The starting design was a 90-residue helical minibinder set against a WYL domain-containing protein from Brevibacillus laterosporus. Nothing was measured in a laboratory: every structure and every outcome came from computational prediction.

Target sequence: MDWLINSEQNGKNLVPFVVELTRDGTRQAKSILDLVRVVEERCDGTGWIDTRIPRTEIPFYAELVWNLGMEAMAKEPQELISYVREKIKKMAEHYQ

Starting design: MSEKEEKKLKRILAKYYAKEIVKKSKKFAKELGIKLTKEDKKELRRKAKQWGKIGAQAGVPFDEEIAKGFVFNKAAIFIEYIKDKLKAAQ

Co-folded model of the target and the binder:
Amino acid sequence: MDWLINSEQNGKNLVPFVVELTRDGTRQAKSILDLVRVVEERCDGTGWIDTRIPRTEIPFYAELVWNLGMEAMAKEPQELISYVREKIKKMAEHYQ
Amino acid sequence: MSEKEEKKLKRILAKYYAKEIVKKSKKFAKELGIKLTKEDKKELRRKAKQWGKIGAQAGVPFDEEIAKGFVFNKAAIFIEYIKDKLKAAQ
Repeated sequence: MDWLINSEQNGKNLVPFVVELTRDGTRQAKSILDLVRVVEERCDGTGWIDTRIPRTEIPFYAELVWNLGMEAMAKEPQELISYVREKIKKMAEHYQ
Repeated sequence: MSEKEEKKLKRILAKYYAKEIVKKSKKFAKELGIKLTKEDKKELRRKAKQWGKIGAQAGVPFDEEIAKGFVFNKAAIFIEYIKDKLKAAQ
């Protein structure tokens, strides 16, 4: 079976994915299959993610961060942060 | 492309990705000798639907290699989740 090998070959174009999580954000992220294995928790219940993701999946992970709302703060990659900022801008315009 | 046409395309893509993720996950399970219970298959369909919607919303391009990679990655994530459940039940 080479499905693990195929996942590693996607790694040629990996980028950092770094997120700070509130206590509620940590709990929610642990219930998301894409994130549960990479969520680290602090003694106070807050958490973080510090992993690598395929560059081609940046928009997908940006949507996951967006769905966590104020419970997540993405620190990397910049392309993901820009995606989230653009969604914020569009939402603000929607309510003008 | 109009906003109406874009929404229709995203619905088509979401359904396509969901179907492909289910198919690939079942293939992986079979190849690994993992029997998916009725509840596992129900959970798979639910997760694949969610993955398909998010993938379509994110604009995962319909490039053959990128689409195959996305489907592969989500199927792998689901199968690892099943393996973890089986290990934890021991």

The binder's second and third helices covered the target's Leu33 and Phe60. Binder Lys74 formed salt bridges with target Asp34 and Glu57, while binder Asn73 hydrogen-bonded to target Asn10 and Glu57. To one side, residues from the first and third helices gathered around the target's Trp3. Each variant was compared with the reference, the best design up to that point, which was initially this one.

The predicted affinity conferred by N73Y trailed far behind that of the reference. Asn73, on the third helix, had hydrogen-bonded to the target's Asn10 and Glu57, and the tyrosine variant could not be placed reliably on the target. A bulky ring probably could not replace a compact amide in this polar spot.

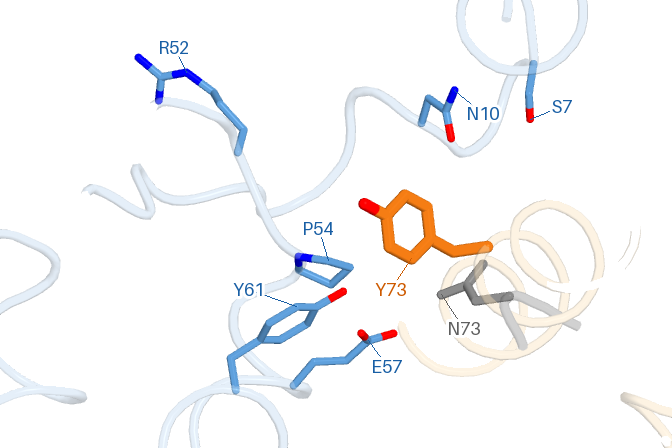
N73Y near target Asn10 and Glu57, with the old side chain gray, the new one orange and target residues blue. Each close-up shows one of several predicted models, with close polar atoms joined by dashes; the discussion ignores those that don't recur across predictions.

With W51V, modelled binding improved. Trp51, on the second helix, had touched the target's Leu33, Asp34 and Phe60 and hydrogen-bonded to Asp34; valine kept only the Phe60 contact. However, binder Ile54, Phe70 and Lys74 gained packing against target Leu64, Glu57 and Asp34, respectively, suggesting that a smaller side chain let its neighbors settle closer. This variant became the reference.

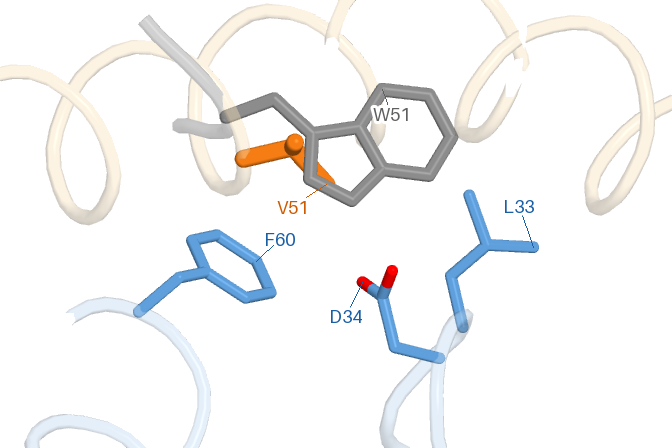
W51V with target Leu33, Asp34 and Phe60.

The change K74Q greatly loosened the binder's predicted hold. Lysine had lain against the target's Phe60 while pairing with both Asp34 and Glu57, and with glutamine no dependable binding arrangement emerged. A shorter, neutral side chain presumably left those acids without a compensating charge.

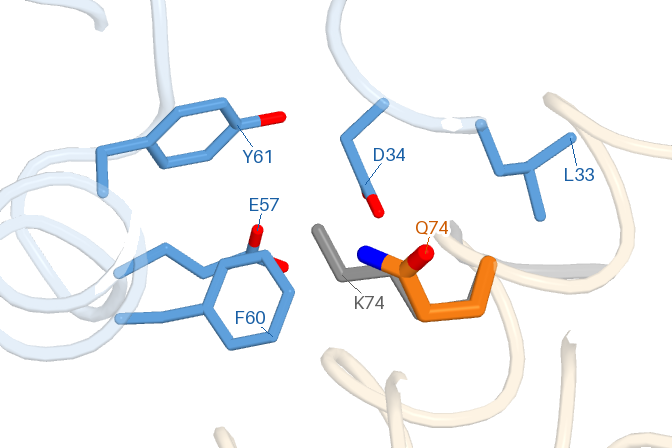
K74Q, overlaid on the earlier design's pose, with target Asp34, Glu57 and Phe60.

The affinity expected from F70Y fell far below the reference's. Phe70, on the third helix, had rested against the target's Glu57 and Phe60, whereas the variant's position on the target was uncertain. Tyrosine adds only a hydroxyl, which may have been crowded or buried without a suitable partner.

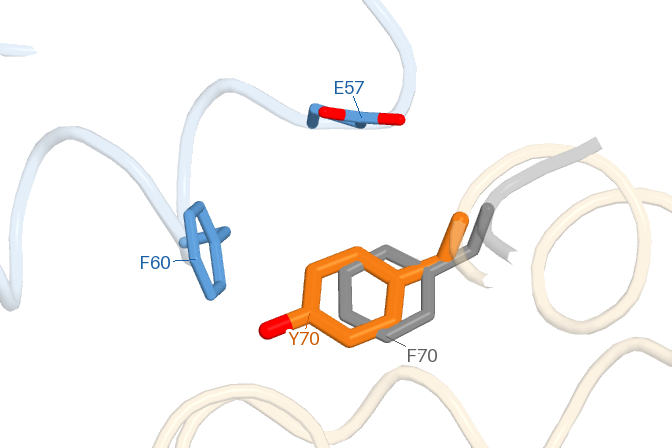
F70Y, overlaid on the earlier design's pose, with target Glu57 and Phe60.

For L32E, computed binding persisted essentially unchanged. Leu32, on the first helix, had leaned on the target's Trp3, while glutamate merely grazed Met1. Binder Ile79 also lost contact with Trp3, so this hydrophobic cluster apparently contributed little. The reference kept leucine.

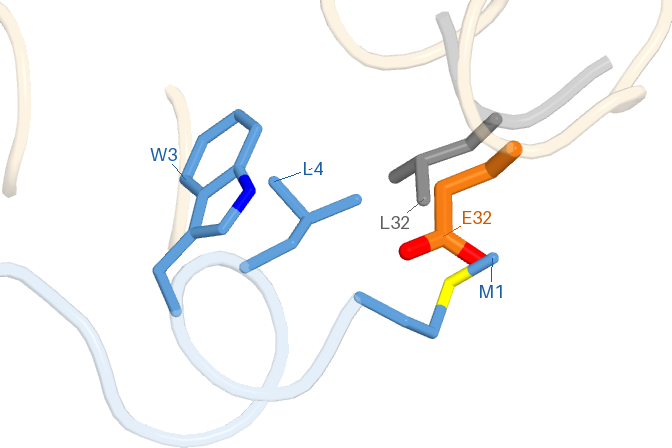
L32E with target Met1, Trp3 and Leu4.

The change I79V left the modelled hold neither tighter nor looser. Isoleucine had reached from the third helix to the target's Trp3, but the shorter valine made no lasting contact, and binder Phe72 picked up target Asn6. Packing around Trp3 again seemed dispensable, and the change was not retained.

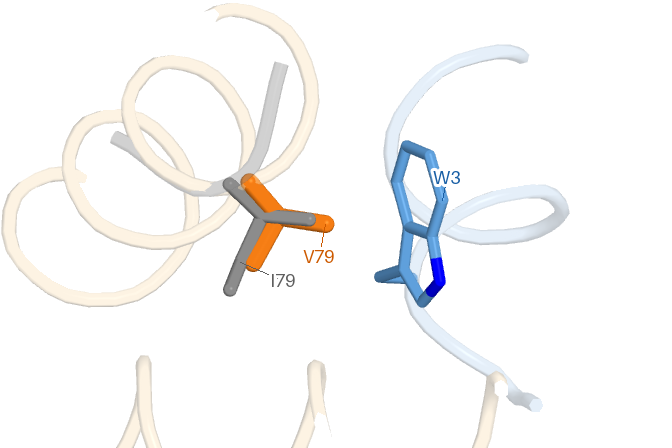
I79V with target Trp3.

Together, A58E and F72S gave a predicted affinity far short of the reference's. Ala58, on the second helix, had sat against the target's Pro59 and Phe60, and Phe72, on the third, against Ser7. The variant had no trustworthy pose. Pressing a charge against nonpolar residues or removing an aromatic ring could each have been responsible.

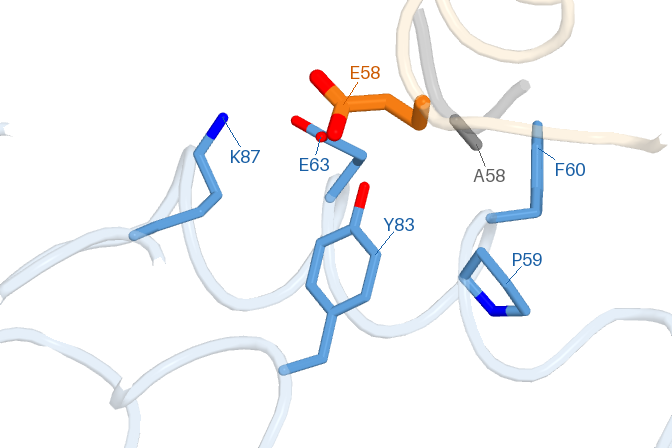
A58E, overlaid on the earlier design's pose, with target Pro59, Phe60 and Glu63.

With G55M, predicted binding deteriorated sharply. Gly55, on the second helix, had only brushed the target's Phe60, and methionine left the complex without a credible arrangement. Glycine can matter for the space it leaves, and here it probably let the helix approach the target's ring.

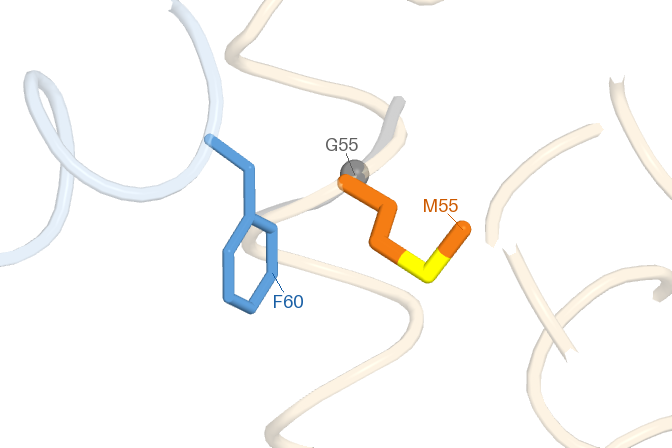
G55M, overlaid on the earlier design's pose, with target Phe60.

The change A58I made the computed hold much looser. Where alanine had fitted against the target's Pro59 and Phe60, isoleucine yielded no well-defined complex. Since this substitution was nonpolar and made alone, bulk or branching was the likely problem.

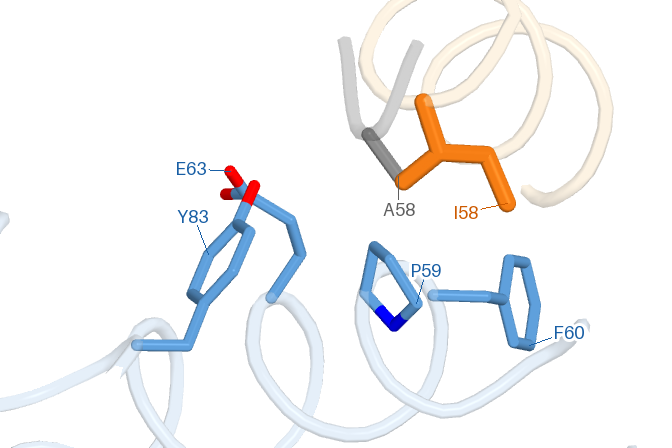
A58I, overlaid on the earlier design's pose, with target Pro59 and Phe60.

The predicted affinity conferred by K47Y with K74R exceeded that of the reference. On the second helix, Lys47 had touched the target's Leu33 and hydrogen-bonded to the Ser31 backbone; tyrosine instead lay against Leu33 and Asp34 and hydrogen-bonded to Asp34. Arg74 preserved the salt bridges to target Asp34 and Glu57 and the contact with Phe60. Binder Ile54 also reached target Glu63, although some packing was lost elsewhere.

Tyrosine's ring and hydroxyl plausibly suited the adjacent nonpolar and acidic residues, and arginine's broad charged group can span two carboxylates. Neither change could be credited alone, and both were carried into the new reference.

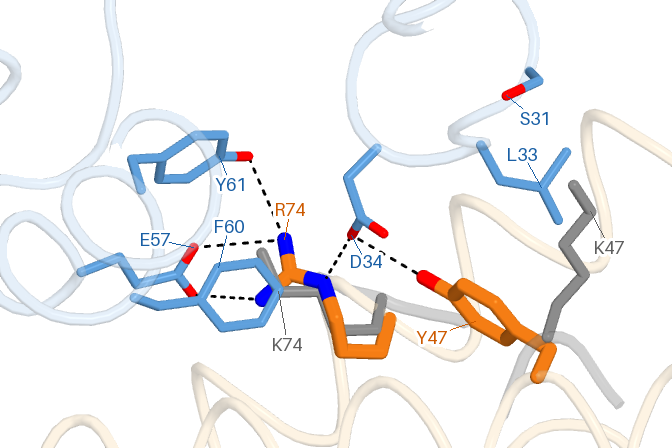
K47Y and K74R with target Leu33, Asp34, Glu57 and Phe60.

For F70M, modelled binding stayed about level. Methionine maintained phenylalanine's contact with the target's Phe60 and also touched Glu57, while binder Ile54 lost target Leu64. Taken with the tyrosine result, this suggested that position 70 needed a nonpolar side chain that fitted, though not necessarily a ring. Phenylalanine remained in the reference.

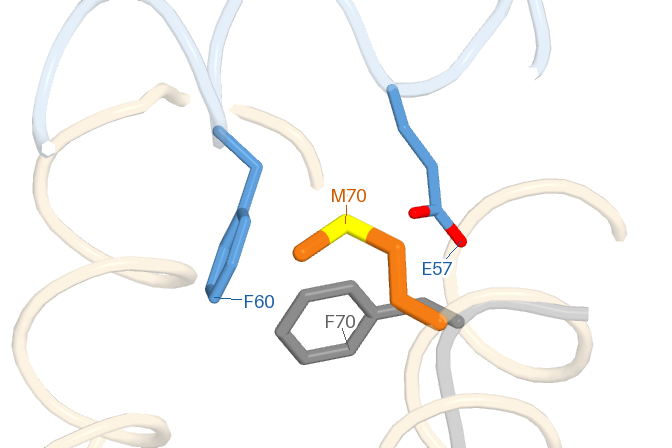
F70M with target Glu57 and Phe60.

The change V51H loosened the expected hold. Histidine kept valine's contact with the target's Phe60 and added a hydrogen bond to Asp34, but binder Tyr47 lost both its bond to Asp34 and its packing there. Histidine seemed to displace an existing partner. Like tryptophan, it bonded to Asp34 yet fared worse than valine, so an added hydrogen bond was no guarantee of improvement.

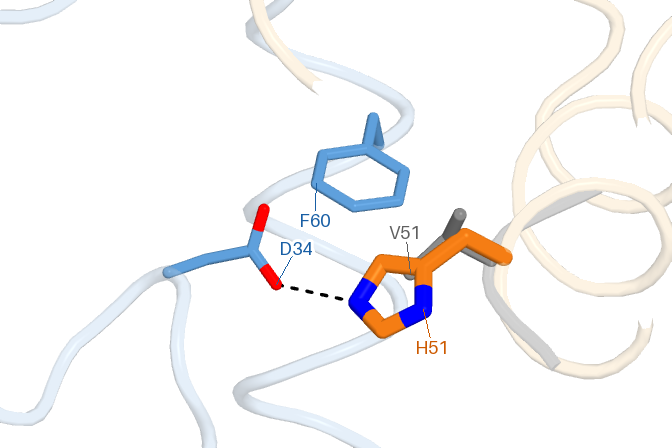
V51H with target Asp34 and Phe60.

The affinity predicted for F28H roughly equaled the reference's. Phe28, on the first helix, had touched the target's Trp3 and Leu4, and histidine retained only Trp3. Meanwhile binder Glu80 formed a salt bridge with target Arg37. This edge apparently tolerated a more polar ring, but the change was not kept.

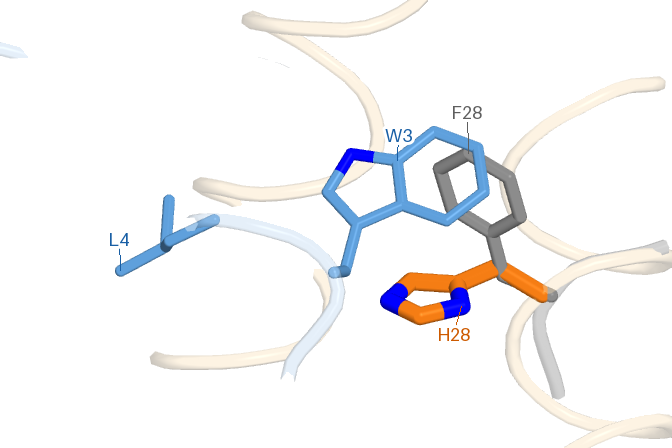
F28H with target Trp3 and Leu4.

With E31M and I66V, computed binding remained much the same. Glu31, on the first helix, had made no stable contact, and methionine only skimmed the target's Leu4. On the third helix, valine rested on target Thr56 as isoleucine had. So little altered at either site that a neutral result was unsurprising, and the reference stood.

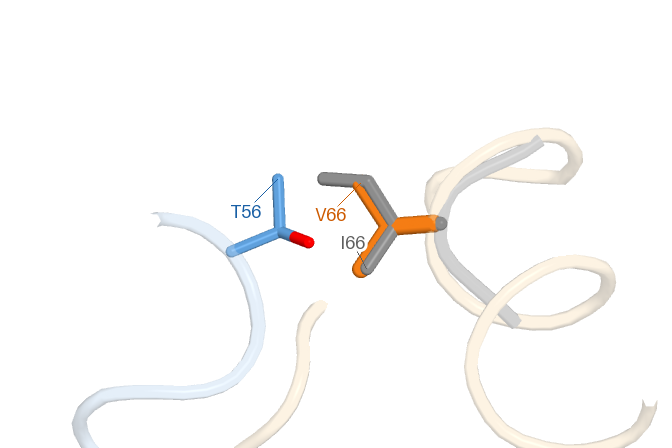
I66V with target Thr56.

The changes A58L and I66K weakened the predicted hold. Ala58 had touched the target's Pro59, with its backbone hydrogen-bonded to Tyr83; leucine touched Pro59, Phe60 and Glu63 but lacked that bond. Lys66 gave up isoleucine's contact with target Thr56, and binder Ile54 lost target Leu64. Crowding at position 58 would fit the earlier variants there, although the lysine could also have been responsible.

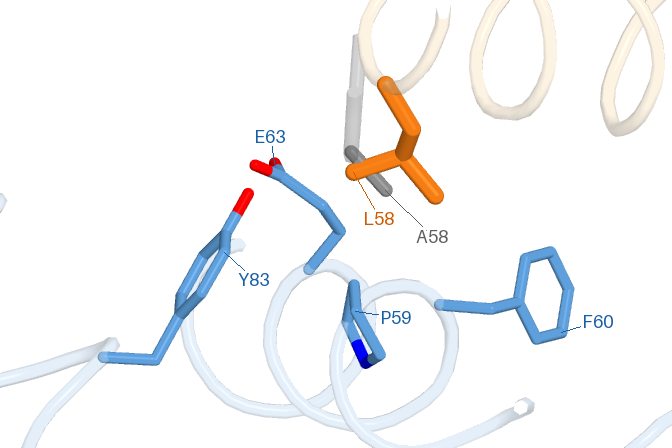
A58L with target Pro59, Phe60, Glu63 and Tyr83.

The modelled affinity conferred by E65D and F78L, both on the third helix, lagged far behind the reference's. Neither acid at position 65 engaged the target steadily, and leucine lost Phe78's faint contact with target Leu33. These direct contacts did not explain so large a drop. Binder Asn73 also lost its hydrogen bond to target Asn10, and binder Ile54 its contact with target Glu63, hinting at an indirect shift in how the helices sat.

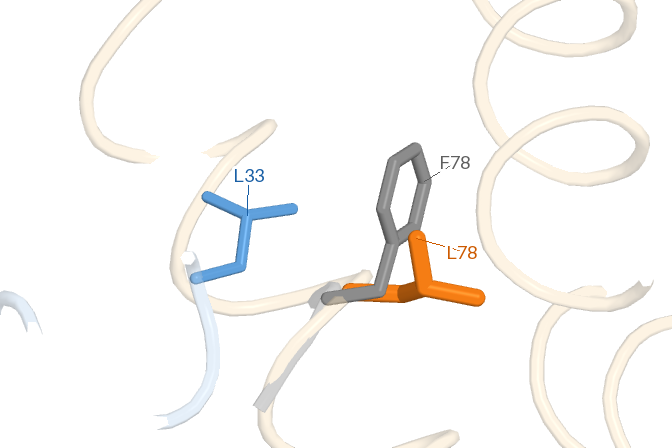
F78L with target Leu33.

The best design overall carried K47Y, W51V and K74R. It had a confidently modelled interface and was predicted to bind far better than the starting design.

Final design: MSEKEEKKLKRILAKYYAKEIVKKSKKFAKELGIKLTKEDKKELRRYAKQVGKIGAQAGVPFDEEIAKGFVFNRAAIFIEYIKDKLKAAQ

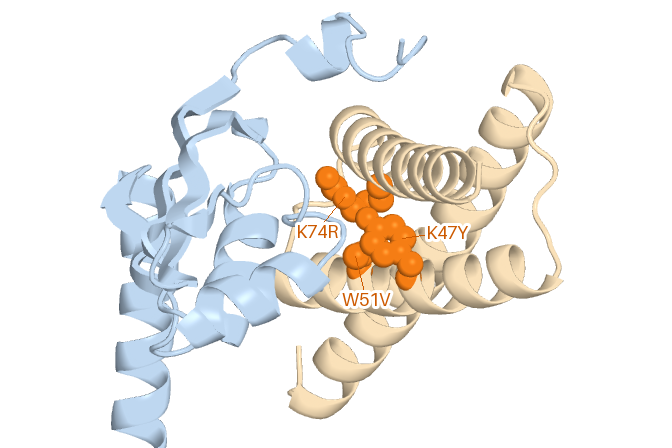
The final complex, with the target pale blue, the binder pale orange and side chains that differ from the start as orange spheres.

For this target, the predictions favored close nonpolar packing around its Phe60, beside a positive charge shared between its Asp34 and Glu57. On the binder, that meant lysine or arginine at position 74, asparagine at 73 to bond with target Asn10 and Glu57, and phenylalanine or methionine at 70. The second helix did best with compact Val51, Gly55 and Ala58, with Ile54 lying against the target's Phe60, Glu63 and Leu64. Binder Tyr47, favored in combination with Arg74, covered target Leu33 and bonded to Asp34, while binder Ile66 or Val66 met target Thr56. Contacts around the target's Trp3 were more forgiving.

The predictions argued against neutralizing binder position 74, putting tyrosine at 70 or 73, enlarging 55 or 58, or placing a large hydrogen-bonding ring at 51. They also counseled care with binder Glu65, Phe72 and Phe78, each replaced only within a pair of changes that fared much worse.